Engineer: The target is isopentenyl-diphosphate Delta-isomerase from Pseudomonadota, and the sequence may cover only one domain of it.
Target sequence: MSERLITAIDERGDVYPVGKLEAHRRALPHLAISVFVFRGGQTLLQRRAPGKYHSPGQWANACCSHPDWQEAIATCAARRLREEMGLELPLTPAAVMDYRAEVGGGLVENERVHFFAADWPTPAPTVAPDPEEVDAYRWVDVTTLREEVAMNPDAFTPWLRIYLARAGETGIERLRASV
Starting nanobody, numbered, like the target, sequentially along the chain: EVQLQASGGGLVQAGGSLRLSCAASGRTLSRYIMAWFRQAPGKEREFVTAINWASGRTSYTDSVKGRFTISRDNAKNTVYLEMNSLKPEDTAVYYCATLDPDSDYVSFRDPRGYYWGQGTQVTVSS

Modelled complex:
Amino acid sequence: MSERLITAIDERGDVYPVGKLEAHRRALPHLAISVFVFRGGQTLLQRRAPGKYHSPGQWANACCSHPDWQEAIATCAARRLREEMGLELPLTPAAVMDYRAEVGGGLVENERVHFFAADWPTPAPTVAPDPEEVDAYRWVDVTTLREEVAMNPDAFTPWLRIYLARAGETGIERLRASV
Amino acid sequence: EVQLQASGGGLVQAGGSLRLSCAASGRTLSRYIMAWFRQAPGKEREFVTAINWASGRTSYTDSVKGRFTISRDNAKNTVYLEMNSLKPEDTAVYYCATLDPDSDYVSFRDPRGYYWGQGTQVTVSS
Repeated sequence: MSERLITAIDERGDVYPVGKLEAHRRALPHLAISVFVFRGGQTLLQRRAPGKYHSPGQWANACCSHPDWQEAIATCAARRLREEMGLELPLTPAAVMDYRAEVGGGLVENERVHFFAADWPTPAPTVAPDPEEVDAYRWVDVTTLREEVAMNPDAFTPWLRIYLARAGETGIERLRASV
Repeated sequence: EVQLQASGGGLVQAGGSLRLSCAASGRTLSRYIMAWFRQAPGKEREFVTAINWASGRTSYTDSVKGRFTISRDNAKNTVYLEMNSLKPEDTAVYYCATLDPDSDYVSFRDPRGYYWGQGTQVTVSS
């Protein structure tokens, strides 16, 4: 099985295809998406399945992924939320943030992340996760989430910790520490 | 309230096959997570496989991948476990279980979150 091609970004800002593992091994800048789903003051978390390549068993926000080569950003966000969590929700684009993080095993995320937010609708859908990608999910108040991350940071993915610490850069006001 | 009835266990030679069934009554399973767990003598109950009824997506523990298949039948409100290439280490009591995905917390592999049916014995002789 050949390595999946994702979208890297060169020094000129132009995109090119690269293998997912190579991008993370060489810390190459690449595109990503991140989706937060809200129900009042709560947000939806997923726990990454134990078989996931990096950060297995850690809690993350509803969906984080990499566009396939030549896949539009908004298309990726909708597709991956459906694939991972079984949710088809209207997504509101938010800000774009660059970040870099060690993610274990000598791998590095070096991402230009496009953030999206979604509101939990009425009537409520059923969360229908792919058990191969998602081991668990839960709703948590954003305030409580910040406390949990402070008390036990290793239970959470490096990128979720970064997003919460830099919530003002995400363009998602509901993630900020104070109301 | 859902009631789960597992059946289809028995004695089989190594390399053989069995099909377990888990019929539900009391409500339809169309939105639930359904799983099979097993418990060998002297061991803790362990995850075997799960299916998200709504999406049809599945997961398997590594030791059964390629040999076991979970499936569902909407009309009969029933989940099946087809077990092929059985090994002596597959000997266990097999339990069918269900998990409501509308809970504020759902964990597929954690036995503590499930509602359990009666088990069925599978014995694989060498």
The structures here are computed, and so is every verdict on whether a change raises, lowers or preserves binding; nothing was measured.

Engineer: Start in CDR3. Is F108→L tolerated without loss of affinity?

Analyst: Yes, and predicted affinity even improves, so L108 enters the baseline. In the starting design, binder F108 lies against the target's P129, P131, V134 and D135, and its backbone pairs with the backbone of D135. L108 keeps that pairing and still touches P131 and D135, but gives up P129 and V134. Binder R57 also gains a salt bridge with the target's E133. A smaller greasy side chain seems to be enough here, though the contacts at 108 itself shrink and don't explain the gain.

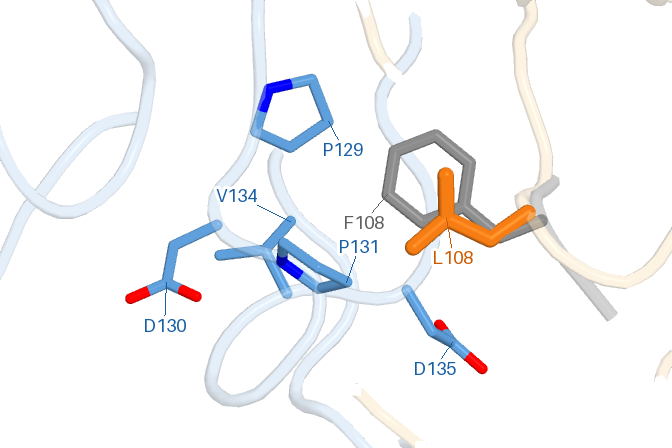
Close-up of F108→L, with the old side chain in gray, the new one in orange and the target's P129, D130, P131, V134 and D135 in blue. Dashes in these pictures mark polar contacts in a single prediction; the discussion ignores those that don't recur across predictions.

Engineer: Next, a double mutant on that baseline, with one change in CDR2 and one in CDR3. Predict the direction in which R57→F/R109→T shifts affinity for the target.

Analyst: Downward, and by a wide margin; the baseline stays as it is. Binder R57 forms salt bridges with the target's D130, E132 and E133, while binder R109 rests on P50 and forms a salt bridge with D135. The mutant is not placed reliably on the target, so no new contacts can be read for F57 or T109. Both substitutions remove a positive charge facing acidic residues, which probably contributes to the drop. The pair can't show which loss matters more.

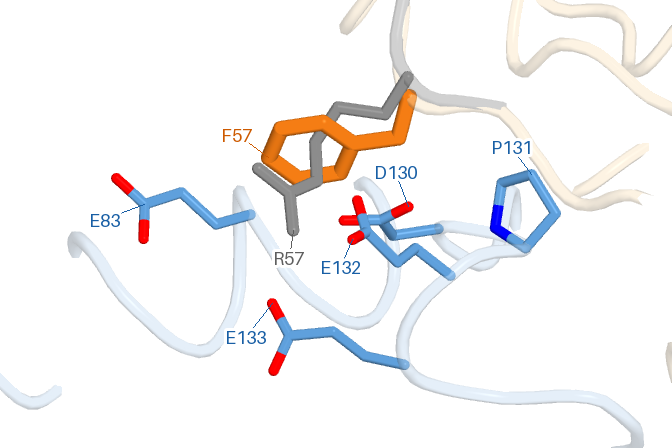
Close-up of R57→F, with the variant laid onto the earlier design's pose and the target's E83, D130, P131, E132 and E133 shown.

Engineer: Staying in CDR2, how does the T58→N mutant stack up against the baseline on binding?

Analyst: Ahead of it, by prediction, and N58 is carried forward. The contacts don't say why. Binder T58 only grazes the target's P131 and E132, and N58 does the same. The one listed change elsewhere is a loss: binder R109 no longer forms its salt bridge with D135. The substitution swaps one small polar side chain for another, so the gain is best taken as a prediction without a visible cause.

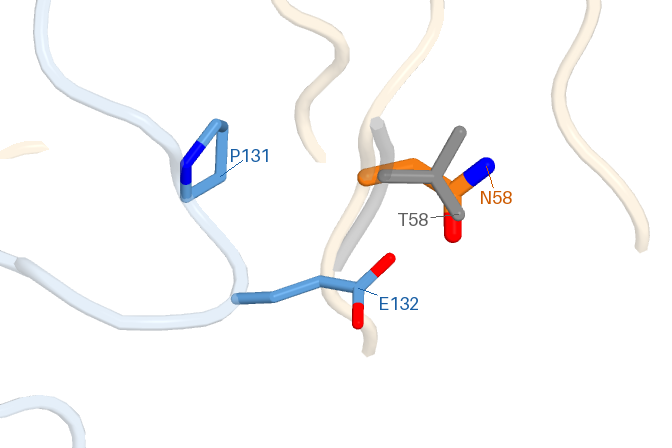
Close-up of T58→N beside the target's P131 and E132.

Engineer: Now a mutant that returns position 58 to threonine and also changes CDR3. Would N58→T/V106→Y be a gain or a loss for binding to the target?

Analyst: A loss, and a large one in the predictions, so N58 and V106 both stay. Binder V106 lies on the target's Y137 and pairs with it backbone to backbone. Y106 keeps that pairing and reaches further, to P129 and A136. Other contacts go, however: binder A50 leaves P131, R57 loses its salt bridge with E133, and Y105 comes away from W59. Perhaps the bulkier tyrosine disturbs its neighbors, but the change at 58 came with it, so the blame can't be assigned.

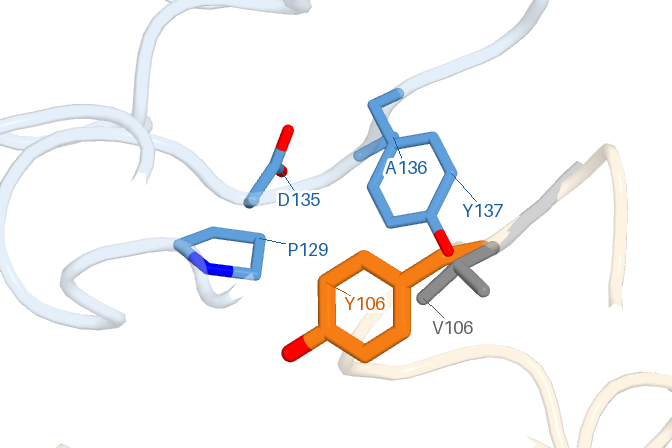
Close-up of V106→Y with the target's P129, D135, A136 and Y137.

Engineer: That leaves position 106 open. Is the interaction with the target likely to be reinforced by V106→F alone?

Analyst: No, it is likely left as is, and the baseline keeps V106. Binder F106 holds the backbone pairing with the target's Y137, still lies against that residue, and adds contact with P129. In exchange, binder A50 loses its contact with P131. The added aromatic surface may simply be offset by that loss. A large ring is therefore acceptable at 106 in the predictions, but it earns nothing over valine.

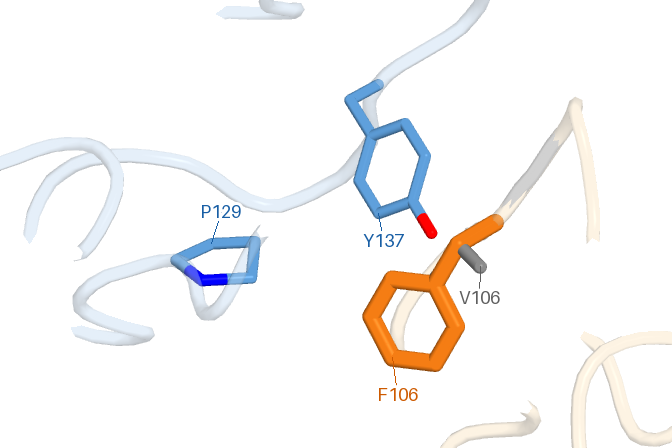
Close-up of V106→F with the target's P129 and Y137.

Engineer: Two CDR3 positions together this time. Is D104→H/L108→I tolerated without loss of affinity?

Analyst: No, some affinity is predicted to be lost, and the baseline is unchanged. Binder D104 forms a salt bridge with the target's R39, pairs backbone to backbone with W139 and lies against it. H104 keeps none of this and only brushes R138. I108, by contrast, retains the contacts of L108 and adds P129. Histidine lacks the firm negative charge that suits R39, so position 104 is the likelier source of the loss, though the two substitutions were not separated.

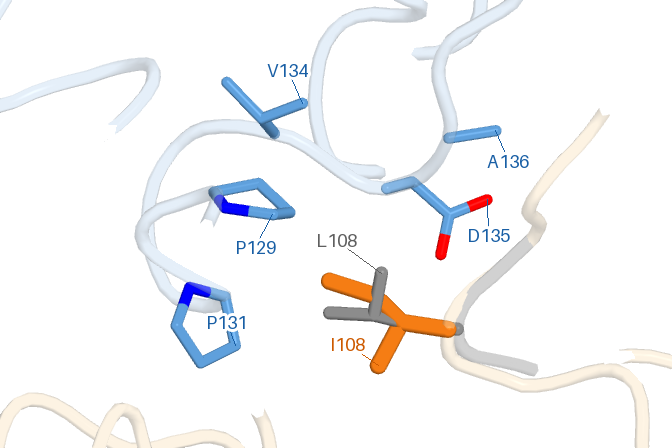
Close-up of L108→I with the target's P129, P131, V134, D135 and A136.

Engineer: Another pair, one change in CDR2 and one in CDR3. Predict the direction in which N52→D/L108→Q shifts affinity.

Analyst: Downward, again by a wide margin, so N52 and L108 remain. The side chain of binder N52 hydrogen-bonds to the backbone of the target's A128 and P129, and also touches P131. D52 makes only slight contact with V127 and A128. Q108 loses both the P131 contact and the backbone pairing with D135. The whole binder shifts in the model, and R57 loses its salt bridge with D130. Putting a negative charge at 52, near an acidic stretch of the target, probably doesn't help, but the double mutant can't apportion the damage.

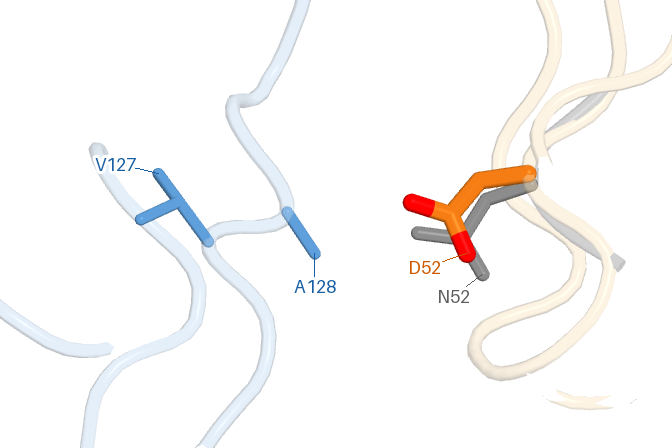
Close-up of N52→D, with the old binder laid onto the new pose and the target's V127 and A128 shown.

Engineer: A single CDR3 substitution next. How does the Y105→L mutant stack up against the baseline?

Analyst: Behind it, by prediction, and Y105 is kept. Binder Y105 lies against the target's W59 and R138. L105 still reaches R138 but not W59, and the backbone of binder S103 loses its hydrogen bond to Y137. Leucine is smaller and has no aromatic ring, so the lost contact with the target's tryptophan is a reasonable explanation for the drop.

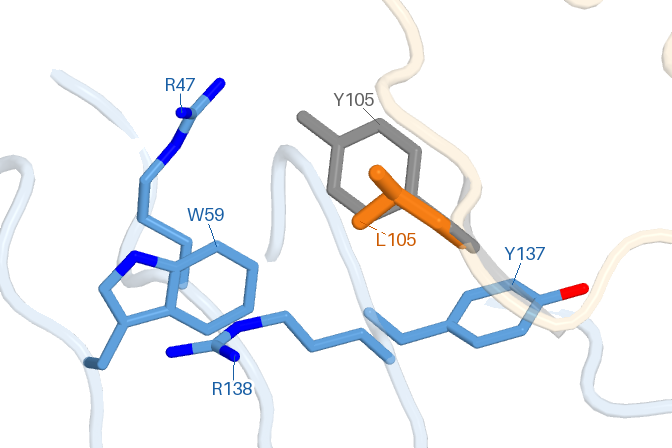
Close-up of Y105→L with the target's R47, W59, Y137 and R138.

Engineer: Back to a pair, in CDR2 and at the start of CDR3. Would S59→T/L99→Q be a gain or a loss for binding?

Analyst: A gain, by prediction, and both T59 and Q99 join the baseline. Binder S59 rests on the target's P131, and T59 does the same. Binder L99 has no steady contact with the target, whereas the side chain of Q99 hydrogen-bonds to the backbone of V127 and to Y137. Binder Y32 also gains T126, while A50 loses P131 and S103 loses its backbone hydrogen bond to Y137. The new polar contacts make Q99 the more visible candidate for the gain, but the substitutions came together and neither can claim it.

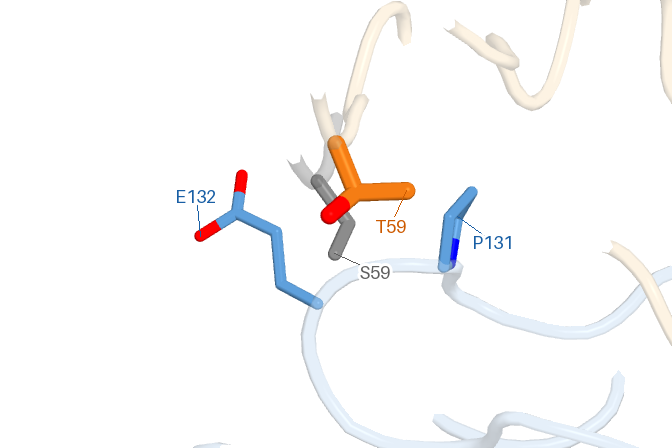
Close-up of S59→T with the target's P131 and E132.

Engineer: Return to position 109, alone this time. Is the interaction likely to be reinforced by R109→K?

Analyst: No, it is likely left as is, so R109 stays. Binder R109 forms a salt bridge with the target's D135. K109 keeps the positive charge but doesn't make that bridge in the model, and only skims P50. The unchanged prediction suggests that this salt bridge adds little to binding.

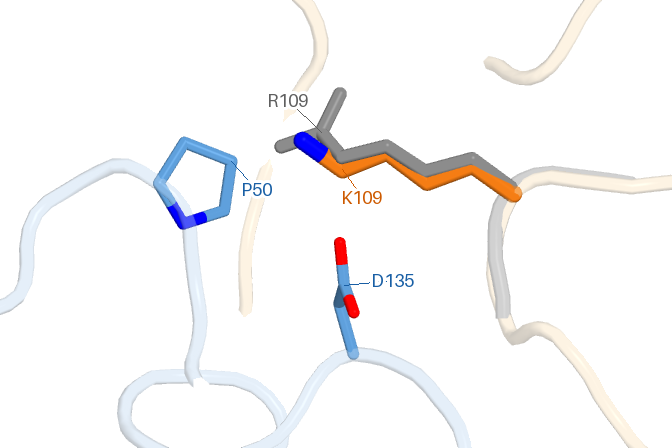
Close-up of R109→K with the target's P50 and D135.

Engineer: And with no positive charge there at all? Is R109→Y tolerated without loss of affinity?

Analyst: Yes, tolerated, with predicted affinity unchanged; the baseline keeps R109. Y109 hydrogen-bonds to the target's D135 and lies against it, and the backbone of binder N58 gains a hydrogen bond to E132. A polar aromatic side chain can apparently stand in for the charge. Together with the lysine result, this suggests that R109→T was not the main fault in the earlier double mutant, though that remains an inference.

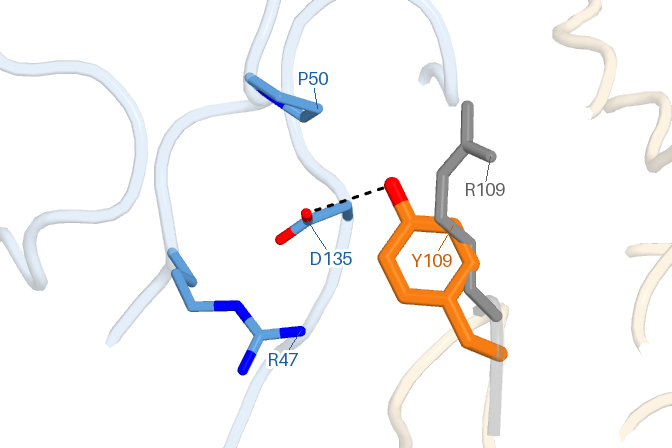
Close-up of R109→Y with the target's R47, P50 and D135.

Engineer: Position 58 again, now with a charge. Predict the direction in which N58→K shifts affinity.

Analyst: Neither direction; predicted affinity is about the same, and N58 stays. K58 grazes the target's P131 and E132 just as N58 does. Its positive charge forms no salt bridge with E132 in the model, which may be why it brings no advantage.

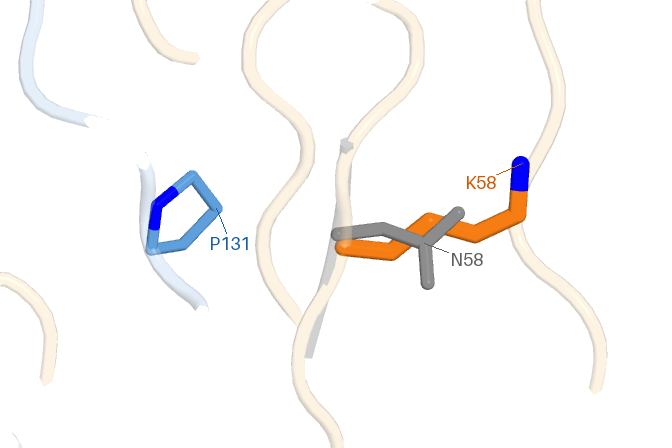
Close-up of N58→K beside the target's P131.

Engineer: One position earlier in CDR2, how does the R57→K mutant stack up against the baseline?

Analyst: Roughly level, by prediction, so R57 is retained. Binder R57 touches the target's D130 and E132 and forms salt bridges with both. K57 touches the same two residues but bridges only D130. Keeping a positive charge here appears to be sufficient, even with one salt bridge fewer.

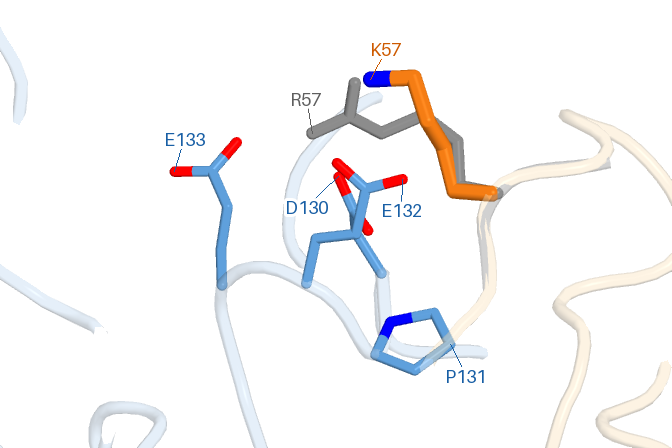
Close-up of R57→K with the target's D130, P131, E132 and E133.

Engineer: In CDR3, would D100→G be a gain or a loss for binding?

Analyst: Neither one, by prediction, and D100 stays. Binder D100 has only a glancing contact with the target's Y137, and G100 has no steady contact at all. Elsewhere the changes are mixed: L108 reaches P129 and the backbone of N58 bonds to E132, while Q99 loses its hydrogen bond to Y137 and D104 loses its contact with W139. A side chain that contributes so little can probably be removed cheaply.

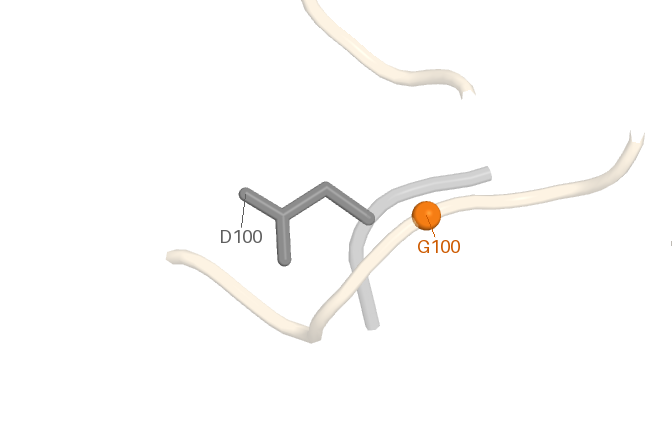
Close-up of D100→G, where no target residue is close enough to be drawn.

Engineer: CDR1 hasn't been touched yet. Is the interaction likely to be reinforced by R31→H?

Analyst: No, it is likely left as is, and R31 remains. Binder R31 lightly touches the target's A124, P125, T126 and A128; H31 lightly touches only T126 and A128. None of these target residues is charged, so arginine's charge probably has little to work with here.

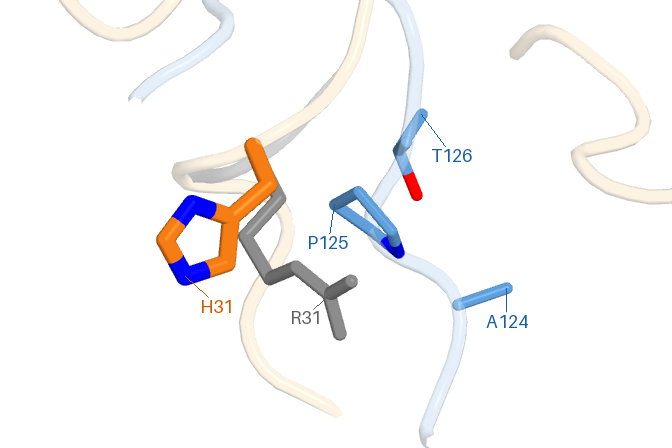
Close-up of R31→H with the target's A124, P125 and T126.

Engineer: One last look at position 108. Is L108→N tolerated without loss of affinity?

Analyst: No, some affinity is predicted to be lost, and L108 stays. N108 keeps the backbone pairing with the target's D135 and still lies against that residue, but it loses P131. A polar side chain is probably a poor match for that proline, and here the effect is isolated to a single substitution.

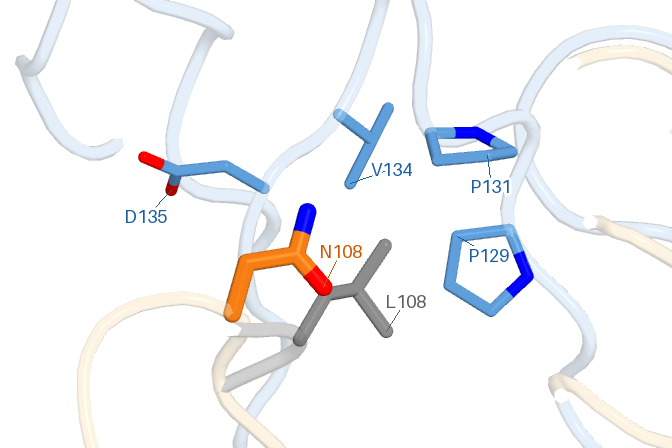
Close-up of L108→N with the target's P129, P131, V134 and D135.

Engineer: Which design stands at the end?

Analyst: The baseline carrying F108→L, T58→N and S59→T/L99→Q. It is predicted to bind far better than the starting nanobody, with a confidently modelled interface.
Final nanobody: EVQLQASGGGLVQAGGSLRLSCAASGRTLSRYIMAWFRQAPGKEREFVTAINWASGRNTYTDSVKGRFTISRDNAKNTVYLEMNSLKPEDTAVYYCATQDPDSDYVSLRDPRGYYWGQGTQVTVSS

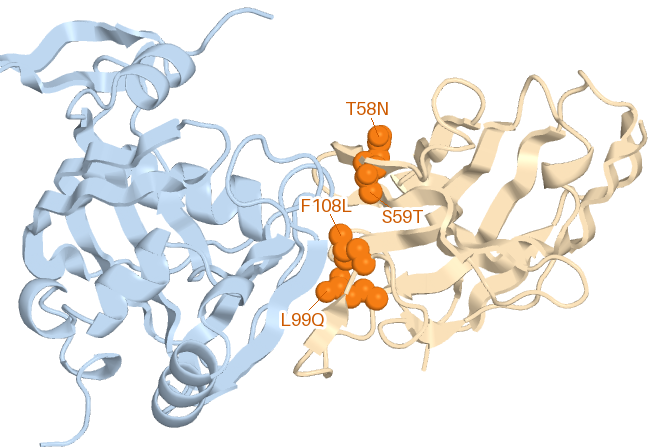
The whole final complex, with the target in pale blue, the binder in pale orange and the side chains that differ from the start as orange spheres.

Engineer: So what does this target want from a binder?

Analyst: The predictions favor a CDR3 that runs along the target's 135–139 strand, with backbone pairing from binder positions 104, 106 and 108. At 108, choose a medium-sized greasy side chain: leucine is favored over phenylalanine, and asparagine costs affinity. Keep an aromatic at 105 for the target's W59. Valine or phenylalanine serves at 106, while tyrosine is doubtful because it was tried only alongside a change at 58. An acid at 104 suits R39, though its replacement was never tested alone.

In CDR2, keep a positive charge at 57 to face the target's acidic D130 and E132; lysine does as well as arginine. Asparagine at 52 suits the loop backbone at A128 and P129, and an acid there looks risky, again from a double mutant. Asparagine or lysine works at 58. Glutamine at 99 with threonine at 59 is favored as a pair.

Positions 31, 100 and 109 look forgiving: the single substitutions tried there leave predicted binding about level. Above all, avoid polar side chains at 108 and the loss of the aromatic at 105, and be wary of giving up the positive charge at 57.